The binder covers a largely helical surface of its target, an HTH cro/C1-type domain-containing protein from Fastidiosibacteraceae, where nonpolar side chains mix with polar and charged ones. All structures and binding outcomes here are computed predictions rather than measurements.

Target sequence: MRMNINAYSHLKEMLGERLTLAMAVRSIRETDNISQGDMAKQLNVTQAYLSDIENRRKMISPKKAAEIADILGQSQKQFIRLAIQDLLDRDGLHYDVDLHDVA

Starting sequence of the 67-residue minibinder: SREQVKQYKLLLYIILNTLKRKYSNSEEVAKFTKKVLKKIDGMTEEEAEKAFEKVVKAAEKLIKANQ

Predicted complex (target, then binder):
Amino acid sequence: MRMNINAYSHLKEMLGERLTLAMAVRSIRETDNISQGDMAKQLNVTQAYLSDIENRRKMISPKKAAEIADILGQSQKQFIRLAIQDLLDRDGLHYDVDLHDVA
Amino acid sequence: SREQVKQYKLLLYIILNTLKRKYSNSEEVAKFTKKVLKKIDGMTEEEAEKAFEKVVKAAEKLIKANQ
């Protein structure tokens, strides 16, 4: 399966929910078996802030998403895409976000 | 950079942890996710890319069995 708009739509149908930034952050933390407190320290944020991200009480700007991706060794493009998609989903705007490098 | 683009392993982690959460009462799902997460942890991104479709297909069968 190639990673494009169709693949993300397929995963949404399979899981019954769209992939979110919260899922990505939580999955990395749980897979590495580290606490919210320890991950919050890595991200230079409070544990309450991280909890809000993971429980979707806080939406993250594209800039902050890129910073988190850098710290976690993840793709900025992937994290920015998820952050923008989260904002559209919150507002009930039914579009798929796709990002392309401009430089 | 290339070392910051780890798309397949991240997506597999998301898929498997989501299954574990949504089907928390299924011993079959718990066994599947524990086993596959351990295998994925040892993979390179290239290996994860090659395994991606197989894992997704197995996950789909598991979801149908637990509906």

The binder meets this surface with its first and third helices. Each mutant makes one change to the binder and is compared with the baseline, the best design so far.

## Mutant 1: F52P

Binder F52, in helix 3, rests against target M1 and M3. Can you tell whether F52P improves or worsens binding?

Prediction: It worsens it. Proline only grazes target N4 and A7, and binder R21 and K22 lose their salt bridges to target E17. Removing the aromatic ring probably costs packing, and proline may also distort the helix.

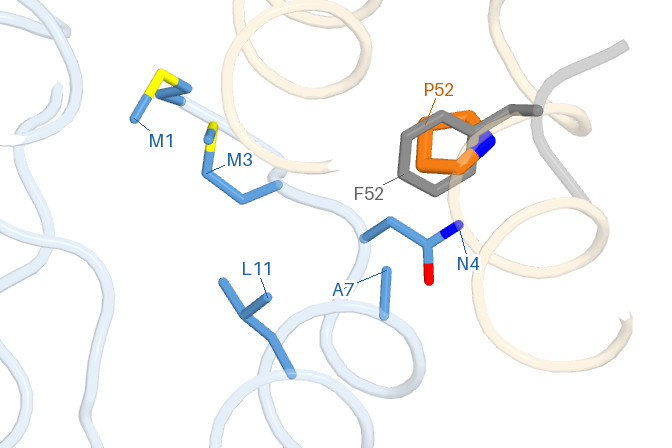
F52P with target M1, M3, N4, A7 and L11, showing the old side chain in gray, the new in orange and the target's residues in blue. These views use one predicted model apiece and draw its polar contacts as dashes; only those that persist from model to model count as bonds in the text.

## Mutant 2: L19F

Binder L19, in helix 1, just brushes target L15. True or false: does L19F strengthen binding?

Prediction: False; binding is essentially unchanged. The ring settles against target L15, but binder T18 loses touch with target L15 and M23. Gains and losses may cancel, and the baseline stands.

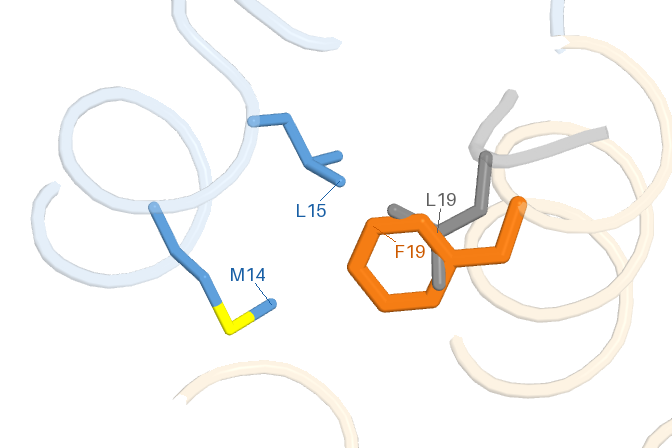
L19F with target M14 and L15.

## Mutant 3: Q7K

Binder Q7, in helix 1, lies against target Q78. Would Q7K tighten or loosen the grip?

Prediction: Tighten it, so Q7K joins the baseline. Lysine keeps the Q78 contact, and binder E3 and K6 engage target S75, while some packing on target M1 and M3 goes. The longer, charged side chain may suit this polar patch, though the contacts give no clear explanation.

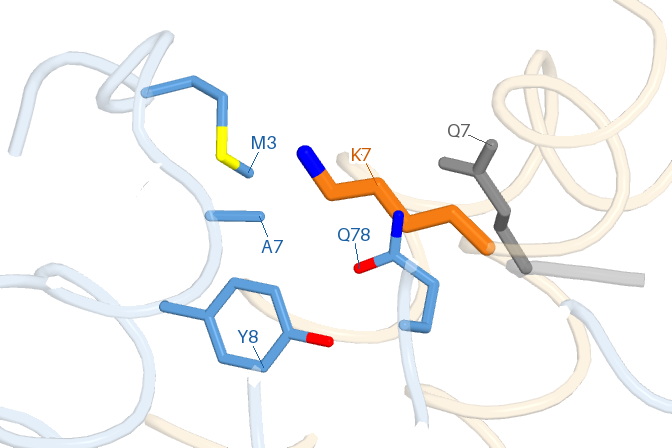
Q7K with target M3, A7, Y8 and Q78.

## Mutant 4: K7S

Binder K7 now sits against target Q78. How would you summarise the effect of K7S on binding?

Prediction: Greatly reduced binding. Serine hardly reaches Q78, and binder K6 parts from target S75. The side chain is probably too short to bridge the gap, so lysine stays.

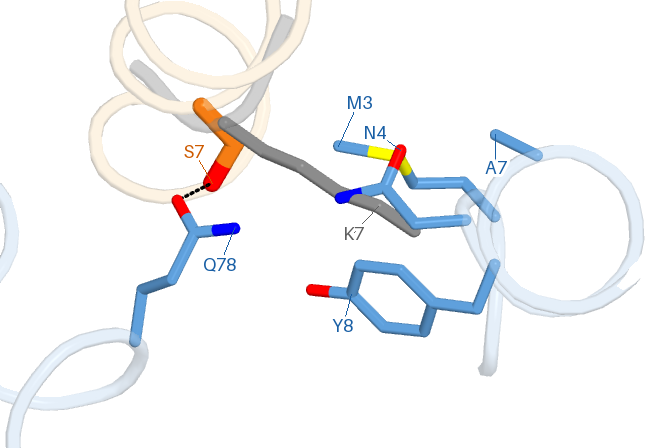
K7S with target M3, N4, A7, Y8 and Q78.

## Mutant 5: L11I

Binder L11, in helix 1, nestles against target Y8 and the target's own L11. Does L11I improve or worsen binding?

Prediction: It worsens it sharply. Isoleucine touches target A7 and Y8 but misses target L11, and binder L10 comes away from target F79. The two side chains are the same size, so branching nearer the backbone probably spoils the fit.

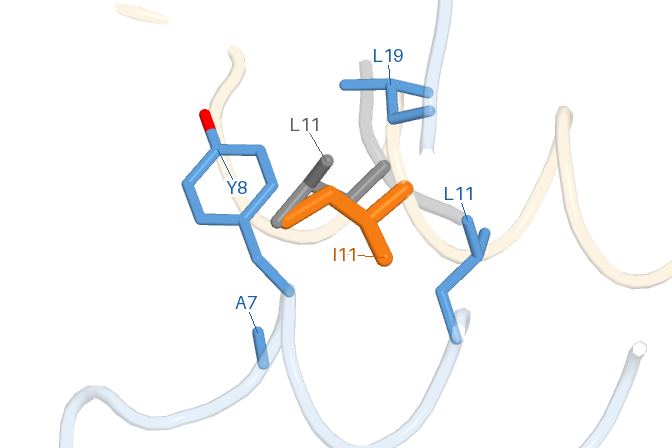
L11I with target A7, Y8, L11 and L19.

## Mutant 6: T18V

Binder T18, in helix 1, contacts target L15 and M23. True or false: does T18V strengthen binding?

Prediction: True, binding improves, and T18V is carried forward. Valine keeps the L15 contact but not M23, while binder A59 reaches target M14. Replacing a hydroxyl with a methyl group preserves the shape and probably suits these nonpolar surroundings better.

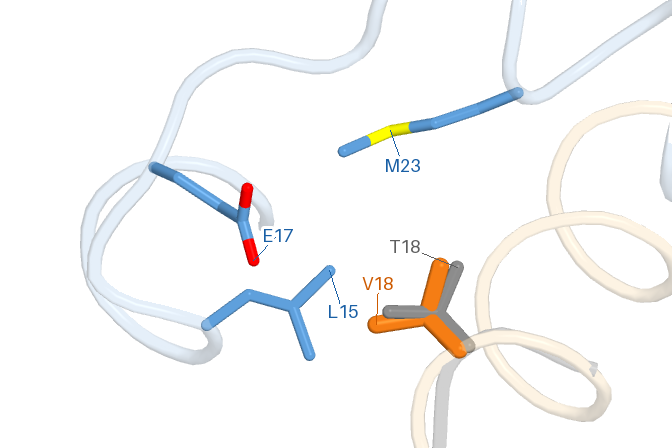
T18V with target L15, E17 and M23.

## Mutant 7: K7L

Binder K7 still leans on target Q78. Would K7L tighten or loosen the grip?

Prediction: Loosen it considerably. Leucine touches both Q78 and target N4, but binder E3 loses its hydrogen bond to Q78, and binder E53 and V56 leave target M3. Taken with the serine result, this suggests that position 7 needs both reach and a polar, ideally positive, tip.

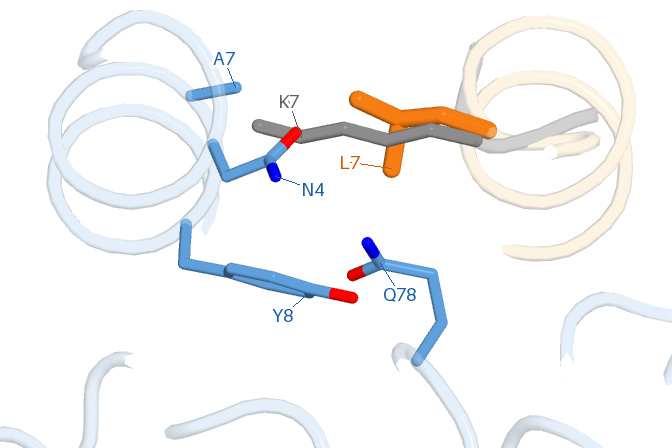
K7L with target N4, A7, Y8 and Q78.

## Mutant 8: L16H

Binder L16, in helix 1, has no consistent contact with the target. How would you sum up the effect of L16H?

Prediction: Enhanced binding, and L16H enters the baseline. Histidine lies against target T31 and hydrogen-bonds to it, while binder N17 gives up its own bond to T31. The polar ring probably helps by drawing an idle position into the interface.

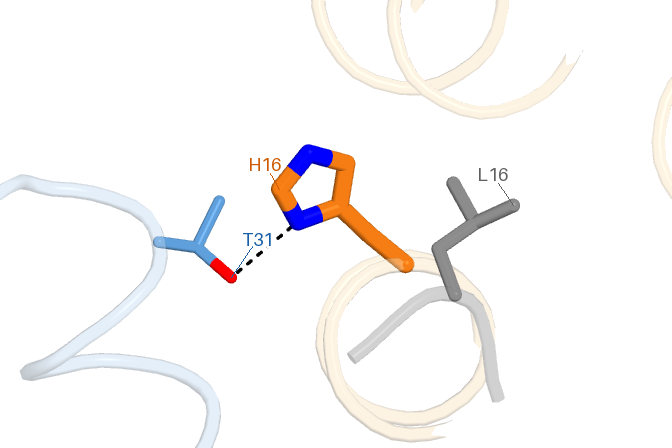
L16H with target T31.

## Mutant 9: L11R

Binder L11 remains tucked against target Y8 and L11. Can you tell whether L11R helps or harms binding?

Prediction: It harms it. Arginine holds on to target L11 but loses Y8, as does binder K7. A charge is probably unwelcome in this nonpolar site. Like isoleucine, arginine keeps only part of leucine's packing, so leucine stays.

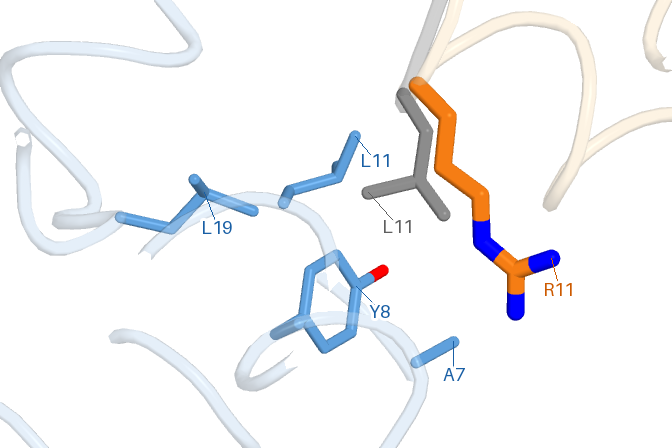
L11R with target A7, Y8, L11 and L19.

## Mutant 10: L19V

Binder L19 makes only glancing contact with target L15. True or false: does L19V strengthen binding?

Prediction: False; binding stays about the same, and the baseline holds. Valine also skims L15, and binder N17 loses a hydrogen bond to target S27. Position 19 seems too peripheral for a smaller side chain to matter.

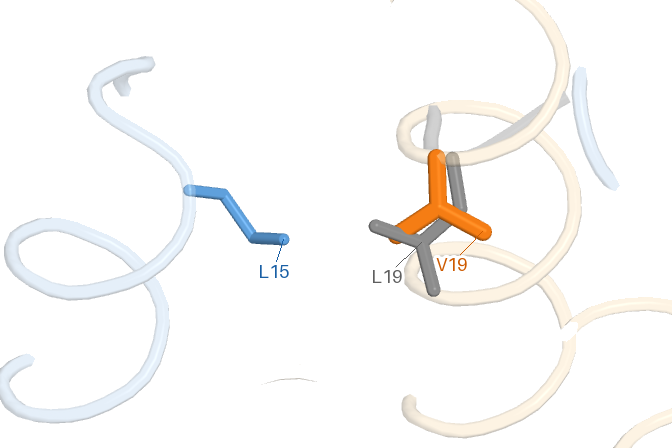
L19V with target L15.

## Mutant 11: I63Y

Binder I63, in helix 3, presses on target M14. Would I63Y tighten or loosen the grip?

Prediction: Loosen it. Tyrosine still meets M14, but binder I15 no longer does. The bulkier ring may disturb how the two binder helices close around this methionine.

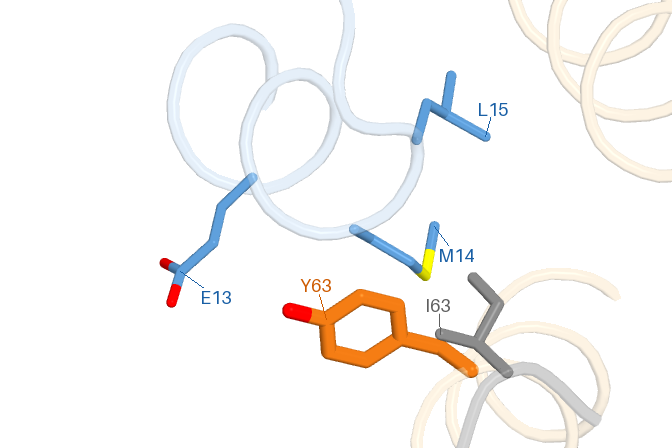
I63Y with target E13, M14 and L15.

## Mutant 12: E60A

Binder E60, in helix 3, hydrogen-bonds to target H10 and lies against target M14. What is the consequence of E60A for binding?

Prediction: Essentially unaltered binding, so the change is not kept. Alanine loses the hydrogen bond and scarcely touches M14, and binder I15 also leaves M14. The bond to H10 apparently adds little, perhaps because water can take its place.

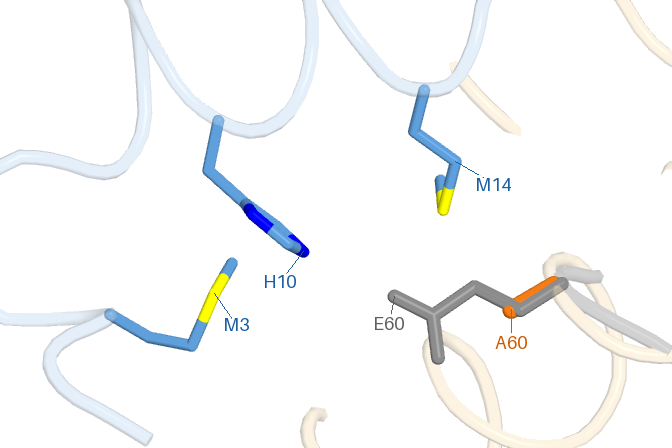
E60A with target M3, H10 and M14.

## Mutant 13: Q4S

Binder Q4, near the start of helix 1, grazes target N4. Does Q4S improve or worsen binding?

Prediction: Neither; it looks neutral and is not adopted. Serine makes equally faint contact, although binder K7 gains a hydrogen bond to the backbone of target N4. Either polar side chain seems acceptable at this edge.

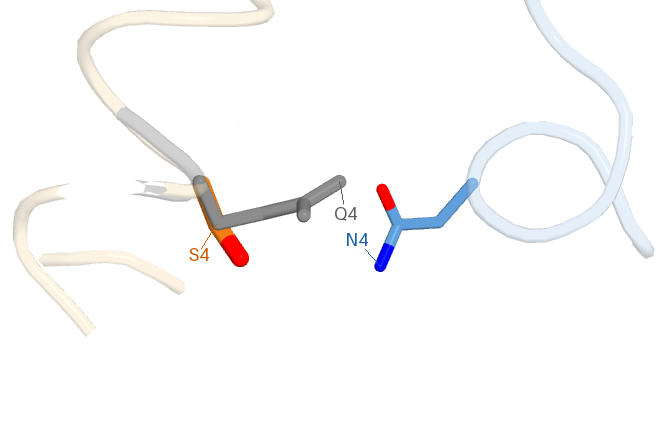
Q4S with target N4.

## Mutant 14: A59S

Binder A59, in helix 3, sits against target M14. True or false: does A59S strengthen binding?

Prediction: False; binding is much the same, and alanine stays. Serine keeps the M14 contact and nothing else shifts. It is probably small enough to fit the same space.

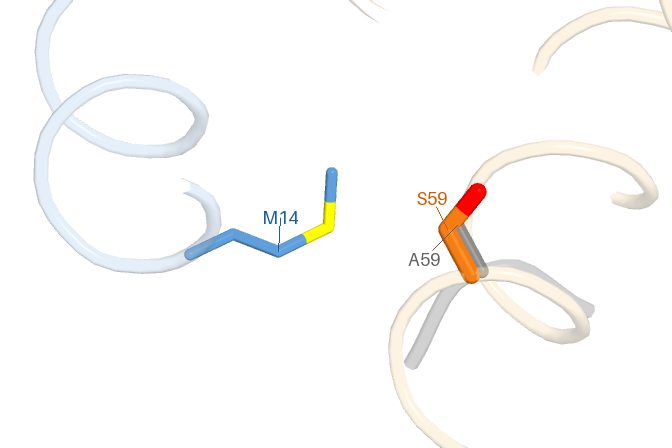
A59S with target M14.

## Mutant 15: L19I

Binder L19 lies just within reach of target L15. Would L19I tighten or loosen the grip?

Prediction: Neither, most likely, so the baseline stands. Isoleucine touches L15 just as lightly. With phenylalanine and valine also neutral, this position appears indifferent to the shape of a nonpolar side chain.

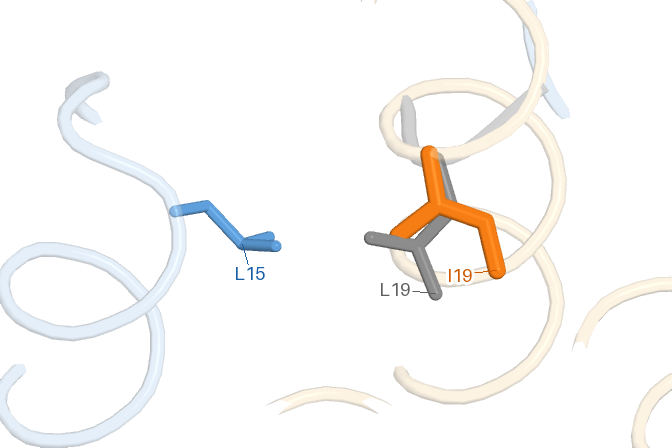
L19I with target L15.

## Mutant 16: Y13R

Binder Y13, in helix 1, spreads across target S27, I28, T31 and D32, and hydrogen-bonds to D32. How would you summarise the effect of Y13R?

Prediction: Largely unaltered binding, so tyrosine stays. Arginine covers S27, I28 and T31, hydrogen-bonds to T31 and forms a salt bridge with D32. Meanwhile binder H16 and N17 lose their hydrogen bonds to target T31 and S27, which may offset the gains.

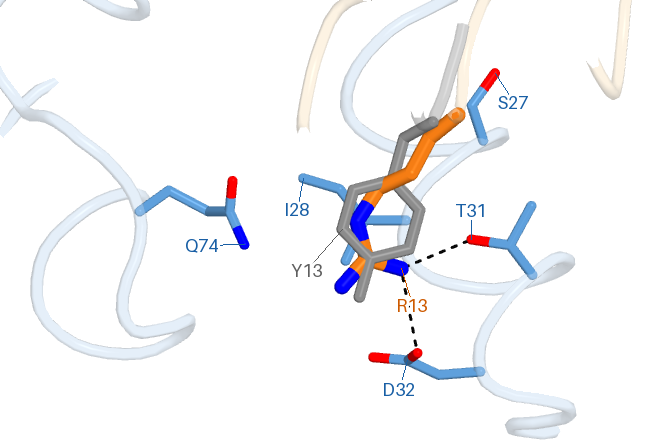
Y13R with target S27, I28, T31, D32 and Q74.

## What this target wants

The best design is mutant 8, which combines Q7K, T18V and L16H. It is predicted to bind far better than the starting design, with a confidently modelled interface.

Final sequence: SREQVKKYKLLLYIIHNVLKRKYSNSEEVAKFTKKVLKKIDGMTEEEAEKAFEKVVKAAEKLIKANQ

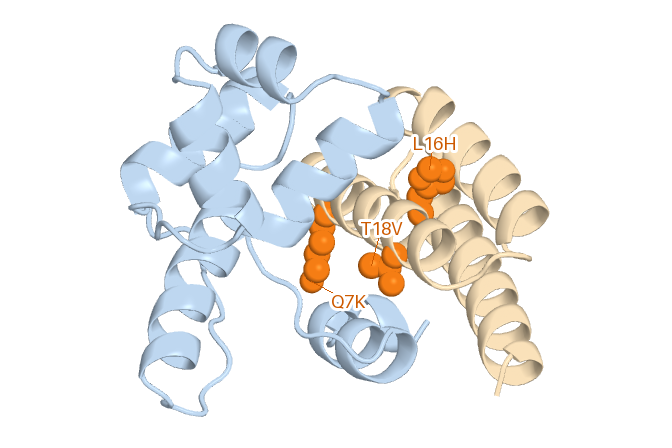
The whole final complex, with the target in pale blue, the binder in pale orange and the side chains that differ from the start as orange spheres.

The predictions favor a nonpolar core along binder helix 1, with leucine at position 11 against target Y8 and L11, and valine at 18 against target L15. Binder L10, I14 and I15 complete this core, though they remain untested. On helix 3, the models prefer F52 against target M3 and I63 against target M14.

Around the core, they favor polar side chains that reach their partners: lysine at binder position 7 for target Q78, histidine at 16 for target T31, and tyrosine or arginine at 13 for target D32. Binder positions 4, 19, 59 and 60 tolerate the changes tried.

The predictions argue most strongly against serine or leucine at binder position 7 and isoleucine at 11. They also disfavor arginine at 11, proline at 52 and tyrosine at 63.